Mutating a nanobody against a DUF5678 domain-containing protein

Our target is a DUF5678 domain-containing protein from Planctomycetota, or possibly one domain of it: MNMQEFLKNRQQFCPDELAKYAGKFVAWSPDGSRILASDDDEFRLDATIKASGHDPADVLVSFVPYPDEVILGGGGIVE

Our starting binder is this nanobody, numbered sequentially along its chain: QVQLVETGGGLVQAGGSLRLSCAASGNTSGIAFMGWYRQAPGKQRELVAAIDTEGETLYADSVQGRFTISRDNAKNAVYLQMNSLTPEDTAVYFCNAEKIRYTGRLYLNSYWGQGTQVTVSS

Co-folded model of the target and the binder:
Amino acid sequence: MNMQEFLKNRQQFCPDELAKYAGKFVAWSPDGSRILASDDDEFRLDATIKASGHDPADVLVSFVPYPDEVILGGGGIVE
Amino acid sequence: QVQLVETGGGLVQAGGSLRLSCAASGNTSGIAFMGWYRQAPGKQRELVAAIDTEGETLYADSVQGRFTISRDNAKNAVYLQMNSLTPEDTAVYFCNAEKIRYTGRLYLNSYWGQGTQVTVSS
């Protein structure tokens, strides 16, 4: 995985499109440019990841917070 | 959980310099990237600079050659030296940490500071 490429592409992913996945886990393509799969249960992602031609063990998975949730590390809920 | 604290923002004249600092605390093991994003009013948040644990850097085209990111591994801190500032650099600057954790699969968790205002007057 080229992590510089991943960061650059993921940063450019449209925030409004990402917000549609609120409350779900998303699997990122290795270059960070697209979402391969989403599910509210991260363990159900593997079939879709495999169908996209990727090894689930090499795919980064993120949780997308709900709108209006305080993002941890941003000074919201730290206790 | 990771907490990020930014310092160093402020008001500066065009052509001037500022240095931003960000320290990470809490459960910092597994942080793969630290960096800076910025958001100007009415615009989307954009990557400014990032640095990985091996010191490899990435810069936005608009800041290449003017900004320098560096990292203090002992303190889990990153710094952004901003030179030759222009009014177009005016924004809230956010520290970011990207943590990779393996517990049977790879998770990527993003953490953000509260932001620090940088204002560049003409």

Every structure and binding effect we discuss is a computational prediction rather than a measurement.

Candidate 1. Where E98L is made in CDR3, the binder's predicted affinity climbs sharply. The glutamate lies against target L7 and forms a salt bridge with R10; the leucine rests on R10 and Q11. The binder shifts, giving up its S110 hydrogen bond to target R10, while framework Y37 and Q44 gain contacts with target Q11, P15 and D16. Leucine may suit the carbon stretches of those long polar side chains. We carry E98L forward.

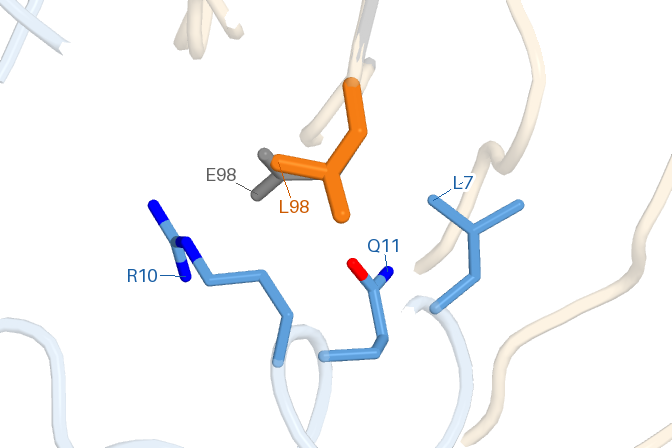
E98L beside target L7, R10 and Q11, with the old binder overlaid on the new pose, the old side chain gray, the new one orange and target residues blue. The close-ups each come from a single predicted structure, whose polar contacts are dashed; the description keeps to bonds found in a majority of the models.

Candidate 2. The modelled interaction between the target and the I100L+R105K+Y111H variant suffers badly. In the best design so far, CDR3's I100 touches target M3 and L60, Y111 grazes target I77, and R105 forms salt bridges with target E42 and D46. Lysine may be unable to span both acids, but no reliable structure emerges to separate the three mutations.

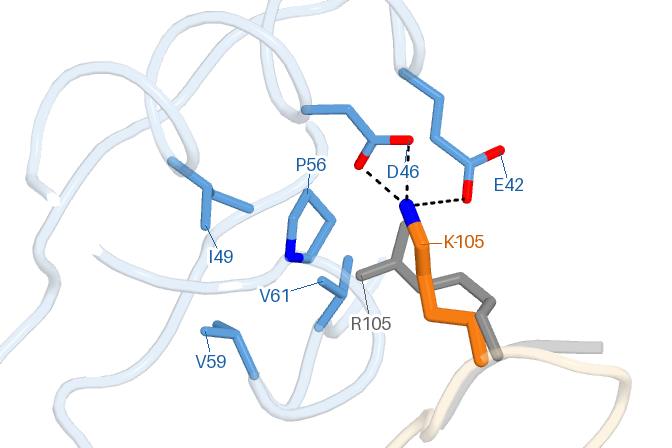
R105K near target E42, D46, P56 and V61.

Candidate 3. Following A32G+L58F+R105L, the complex is predicted to be far less stable. Beforehand, A32 in CDR1 touches target L7, and L58 in CDR2 touches target K8. The variant cannot be placed with confidence. Leucine cannot replace arginine's salt bridges, though either accompanying mutation could also hurt.

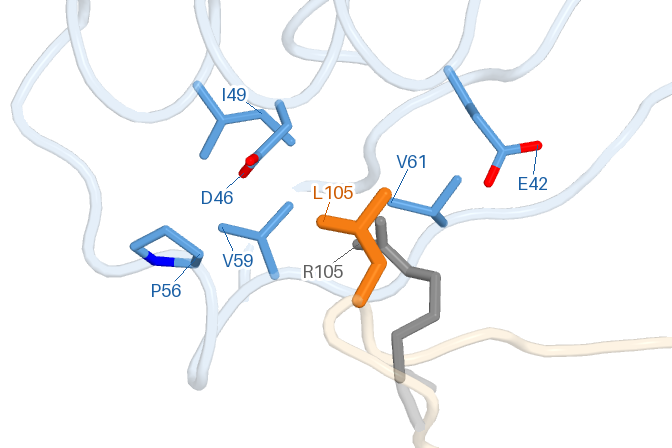
R105L near target E42, D46, P56 and V61.

Candidate 4. If L98F+I100V+R105F is introduced, binding is expected to weaken greatly. These CDR3 mutations add bulk beside target R10 and Q11, shorten the side chain on target M3 and L60, and remove the charge facing the target's acids. Without a dependable pose, the cause stays open.

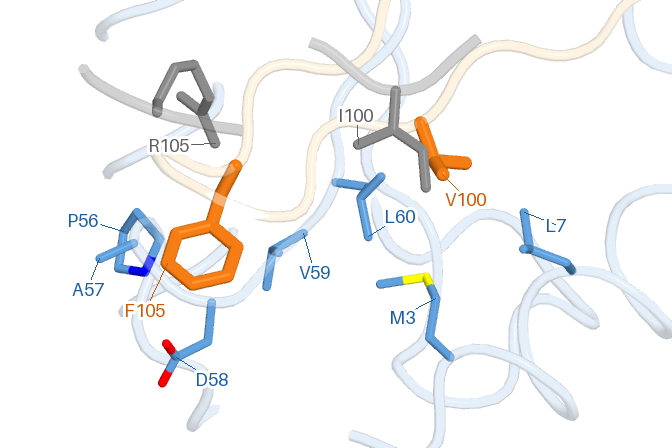
R105F+I100V, overlaid on the earlier pose, near target M3, L7, P56 and L60.

Candidate 5. In terms of predicted binding, A32I+A50L+R105N makes the binder far inferior to the best design so far. The two alanines sit against target L7 and Q11, where larger residues might crowd, and asparagine lacks arginine's reach and charge. Both are guesses, since the variant's placement is uncertain.

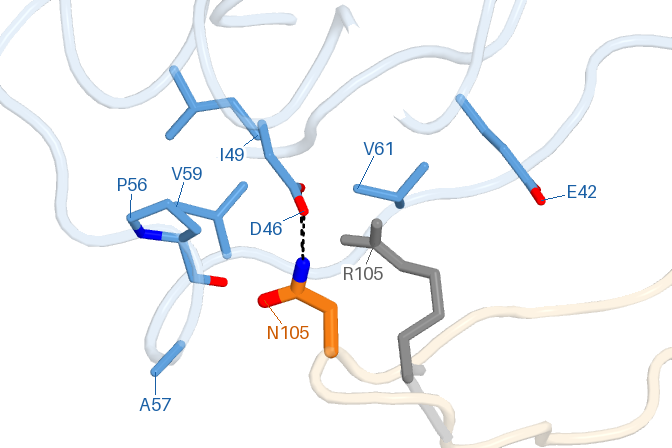
R105N near target E42, D46, P56 and V61.

Candidate 6. Where L108F is made in CDR3, predicted affinity drops steeply. The leucine nestles among target F6, R10 and L60, while its backbone hydrogen-bonds to target V61 and S62. No trustworthy pose emerges for phenylalanine, but its broad, rigid ring may fit this spot poorly.

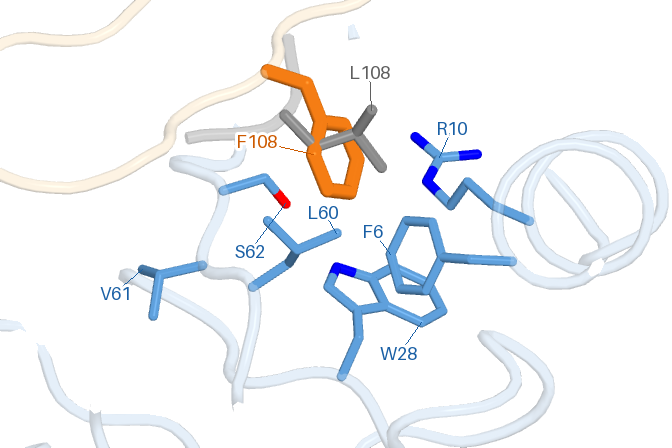
L108F among target F6, R10, W28 and L60.

Candidate 7. The modelled interaction between the target and the E56D+N109D+S110D variant benefits. In CDR3, S110 only brushes target R10, whereas D110 forms a salt bridge with it. D56 in CDR2 now grazes target Q4, and binder position 109 makes no steady contact either way. The new charge pair is a plausible explanation, although it is not tested alone. We keep all three mutations alongside E98L.

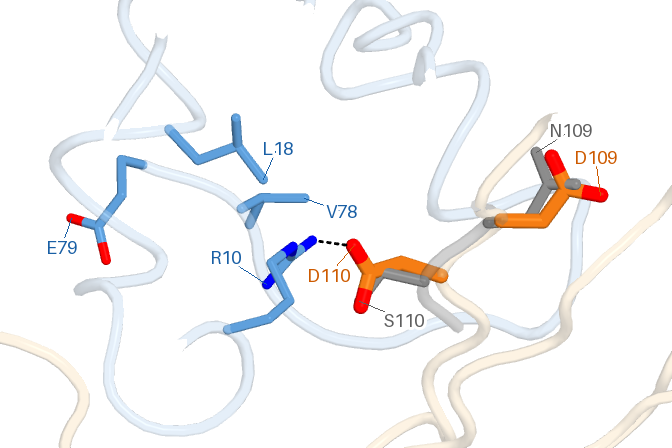
S110D+N109D near target R10, L18, V78 and E79.

Candidate 8. Following Y107I in CDR3, the computed complex is much less stable. Tyrosine lies against target E42 and V61 and hydrogen-bonds to E42; isoleucine keeps only V61. The binder moves, and its R105 also loses the salt bridge to E42. A short, nonpolar side chain seems a poor partner for this acid.

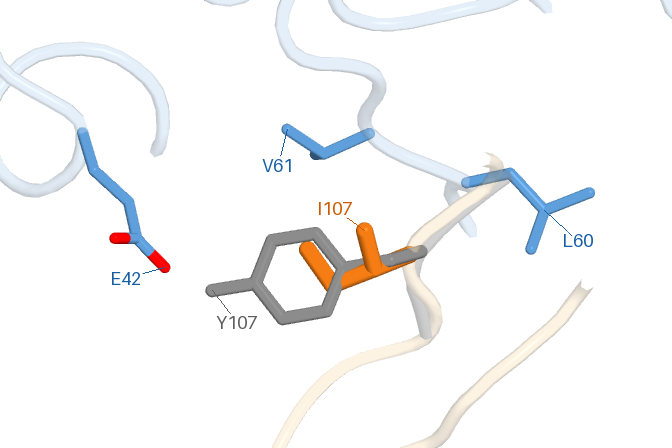
Y107I beside target E42, L60 and V61.

Candidate 9. If L108I is introduced, binding is expected to stay about the same. Isoleucine loses leucine's contact with target R10 but retains F6, L60 and the backbone hydrogen bonds, while binder I100 picks up target L7 and L60. An aliphatic residue of equal size apparently serves as well. We stay with leucine.

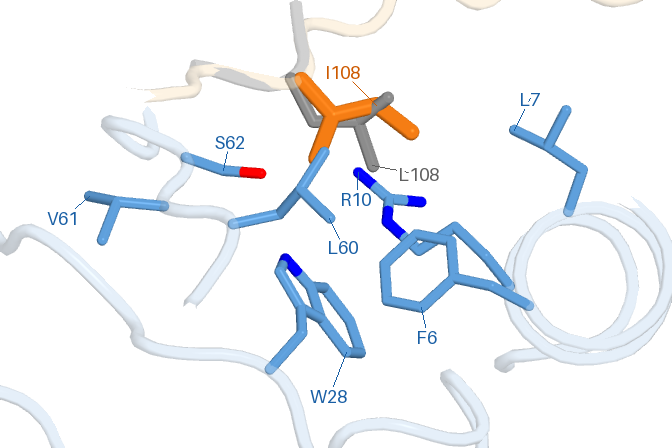
L108I among target F6, R10, L60 and V61.

Candidate 10. For predicted binding, R105K+Y107F+L108Y leaves the binder far behind the best design so far. K105 keeps the salt bridge to target D46 but loses E42 and arginine's hydrogen bonds to the target backbone at P56 and V59. F107 lacks the hydroxyl that bonds to target E42. Y108 gains a hydrogen bond to target W28 in a shifted pose, which apparently cannot offset the combined losses.

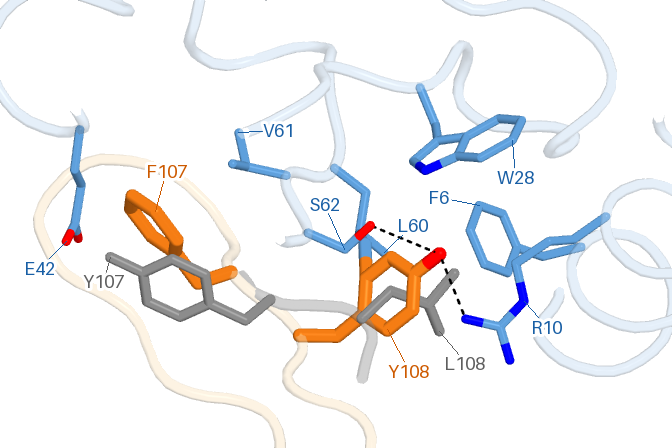
L108Y+Y107F near target F6, W28, E42 and V61.

Candidate 11. Where L58I+L98N+R105F is made, predicted affinity falls a long way. I58 moves from target Q12 to K8, and N98 only skims the helix on which leucine rests. F105 lies against target E42, D46 and their hydrophobic neighbours but cannot pair with either charge. The pose changes too, and any of these differences may contribute.

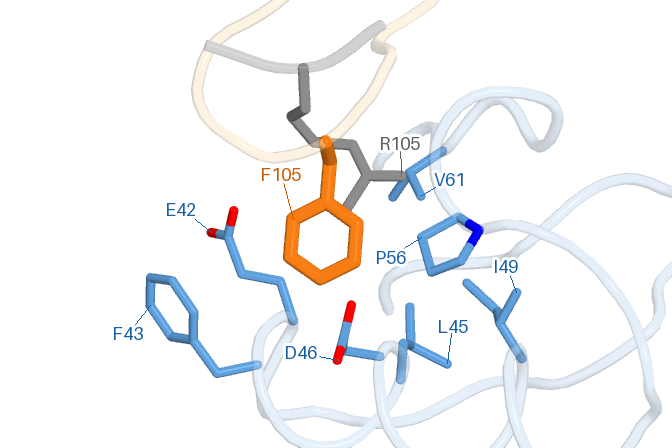
R105F near target E42, F43, L45, D46 and V61.

Candidate 12. The modelled interaction between the target and the L98S variant suffers. Leucine presses against target R10 and Q11, while serine hardly reaches R10. The binder repositions, and its Y37 loses target P15 and the hydrogen bond to Q11's backbone. This suggests that leucine contributes nonpolar bulk, beyond simply removing the original charge.

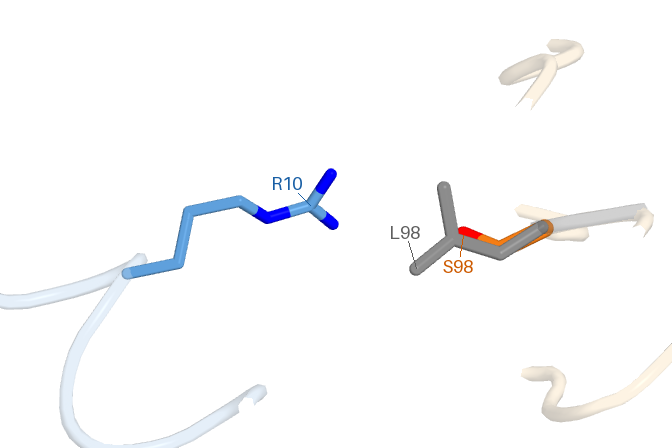
L98S beside target R10, with the old binder overlaid on the new pose.

Candidate 13. Following L108F, now in the binder carrying the three added aspartates, the predicted complex is far less stable. The ring retains leucine's packing partners and reaches target W28, but the hydrogen bond to target S62 disappears. The pose shifts, and binder F33, R45 and L58 lose contacts. Accommodating the ring seems to disturb the wider interface.

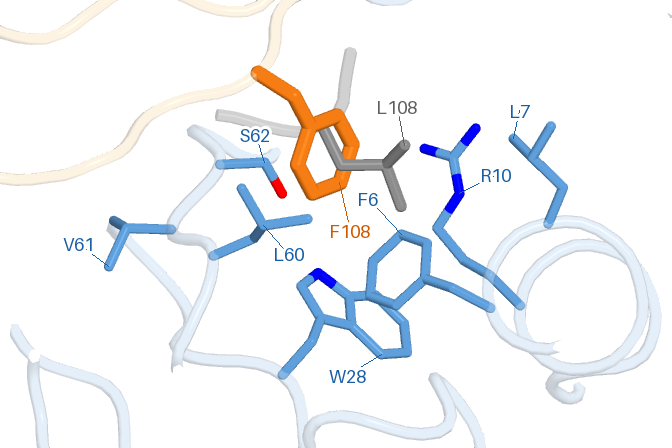
L108F among target F6, W28, L60 and S62.

Candidate 14. If Y107H is introduced, binding is expected to weaken. Histidine preserves the hydrogen bond to target E42 but loses tyrosine's packing against E42 and V61. Nearby, binder R105 loses its bonds to the target backbone. The hydrogen bond alone appears insufficient without the larger ring.

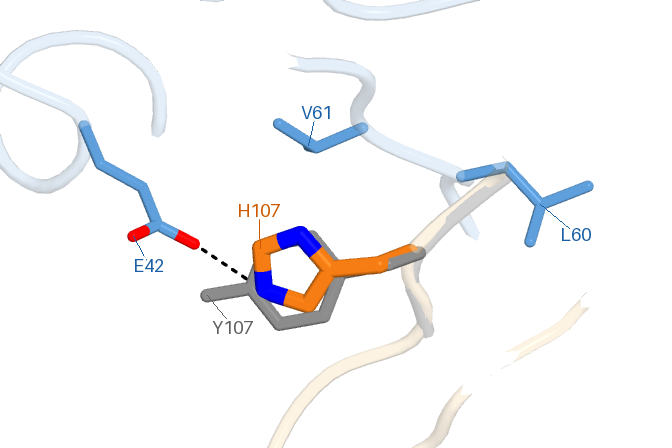
Y107H beside target E42, L60 and V61.

Candidate 15. In terms of predicted binding, F33L in CDR1 makes the binder far superior to the best design so far. Both side chains rest on target L7 and Q11. Around Q11, binder L58 gains a contact while Y37, A50 and L98 each give one up. The smaller leucine may fit the helix more comfortably, but the contacts do not explain so large a gain. We carry F33L forward.

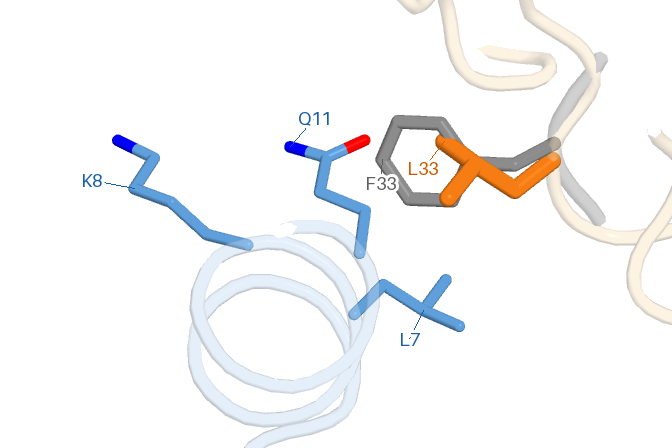
F33L beside target L7, K8 and Q11.

Candidate 16. Where E54D is made in CDR2, predicted affinity is essentially preserved. Neither acid makes lasting contact with the target, so shortening the side chain probably matters little. We retain the glutamate.

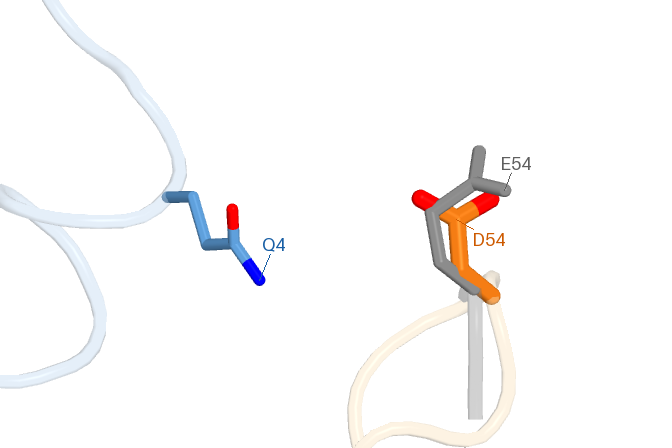
E54D shown with target Q4.

Candidate 17. The modelled interaction between the target and the L33Y+L58I+Y107F variant suffers heavily. Y33 and I58 keep their predecessors' partners and add target K8. F107 adds target F25 but loses the hydrogen bond to E42. That loss, or the return of a ring at binder position 33, could outweigh the extra packing; we cannot tell which mutation is responsible.

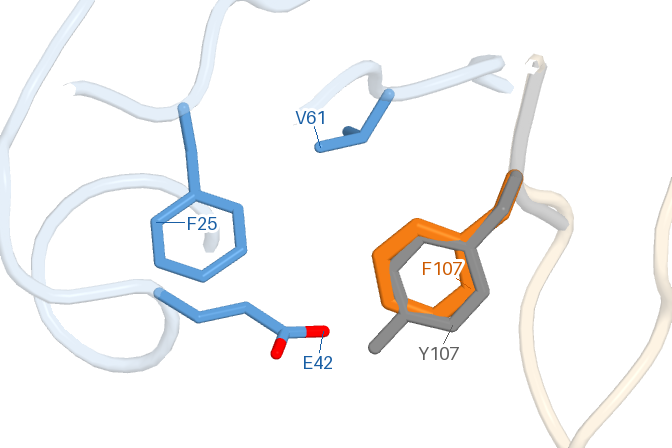
Y107F beside target F25, E42 and V61.

Candidate 18. Following L98R+L106V+L108F, the computed complex is much less stable, and no convincing pose emerges. Arginine would put a positive charge beside target R10, and valine shortens a CDR3 leucine that lies on target L60. L108F, already unfavorable alone in earlier designs, might be enough to explain the result.

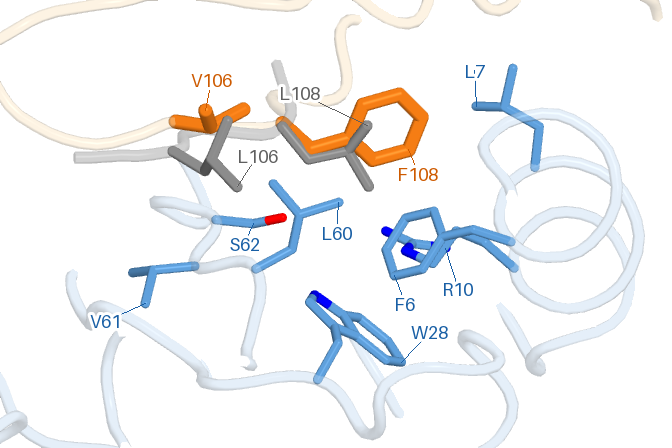
L108F+L106V near target F6, R10, L60 and V61.

Candidate 19. If R105Y is introduced, binding is expected to weaken severely. Tyrosine touches target P56 and V61 but loses arginine's salt bridges to E42 and D46 and its hydrogen bonds to the target backbone. The binder shifts, altering its contacts with target L7 and Q11. This single mutation supports the inference that arginine's polar network anchors the loop.

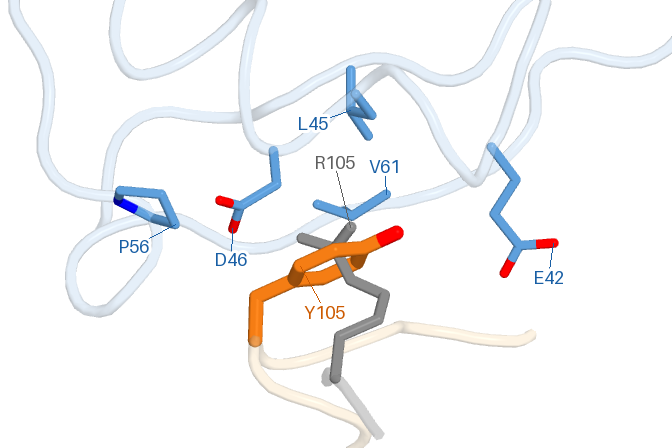
R105Y near target E42, D46, P56 and V61, with the old binder overlaid on the new pose.

The best design overall is candidate 15, carrying F33L+E56D+E98L+N109D+S110D. It is predicted to bind far better than the starting nanobody, and its interface is modelled with confidence.

Here is its sequence: QVQLVETGGGLVQAGGSLRLSCAASGNTSGIALMGWYRQAPGKQRELVAAIDTEGDTLYADSVQGRFTISRDNAKNAVYLQMNSLTPEDTAVYFCNALKIRYTGRLYLDDYWGQGTQVTVSS

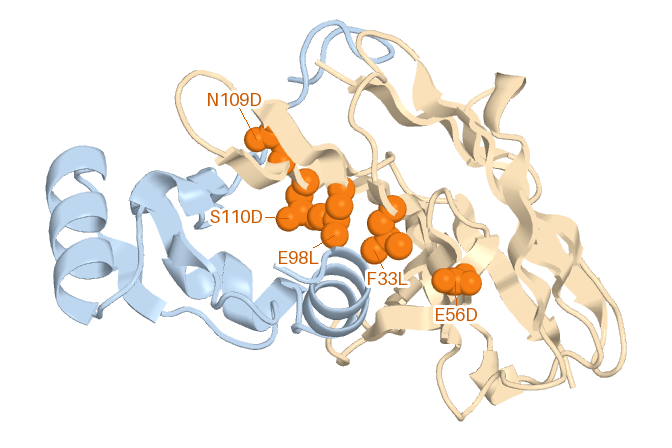
The whole final complex, with the target pale blue, the binder pale orange and the side chains that differ from the start as orange spheres.

So what does this target want? The predictions favor a CDR3 that pairs its backbone with target V61 through binder positions 106 and 108, with both side chains against target L60. Position 108 accepts leucine or isoleucine. At binder position 105, arginine is favored, reaching target E42 and D46 and the backbone of P56 and V59. At 107, tyrosine supplies both packing and a hydrogen bond to target E42.

Along the target helix bearing L7, R10 and Q11, the predictions favor leucine at binder positions 33 and 98. Aspartate at 110 gives target R10 a charge partner, though its benefit is seen only in combination. The binder's framework extends this surface, with Y37, Q44, R45, L47 and W112 meeting target Q11 and the stretch from C14 to D16.

The predictions disfavor aromatic rings at binder position 108, small polar residues at 98, and every tested replacement of R105 or Y107, though many come with other mutations. Above all, they argue against trading the salt bridges and hydrogen bonds around target E42 and D46 for extra hydrophobic contact.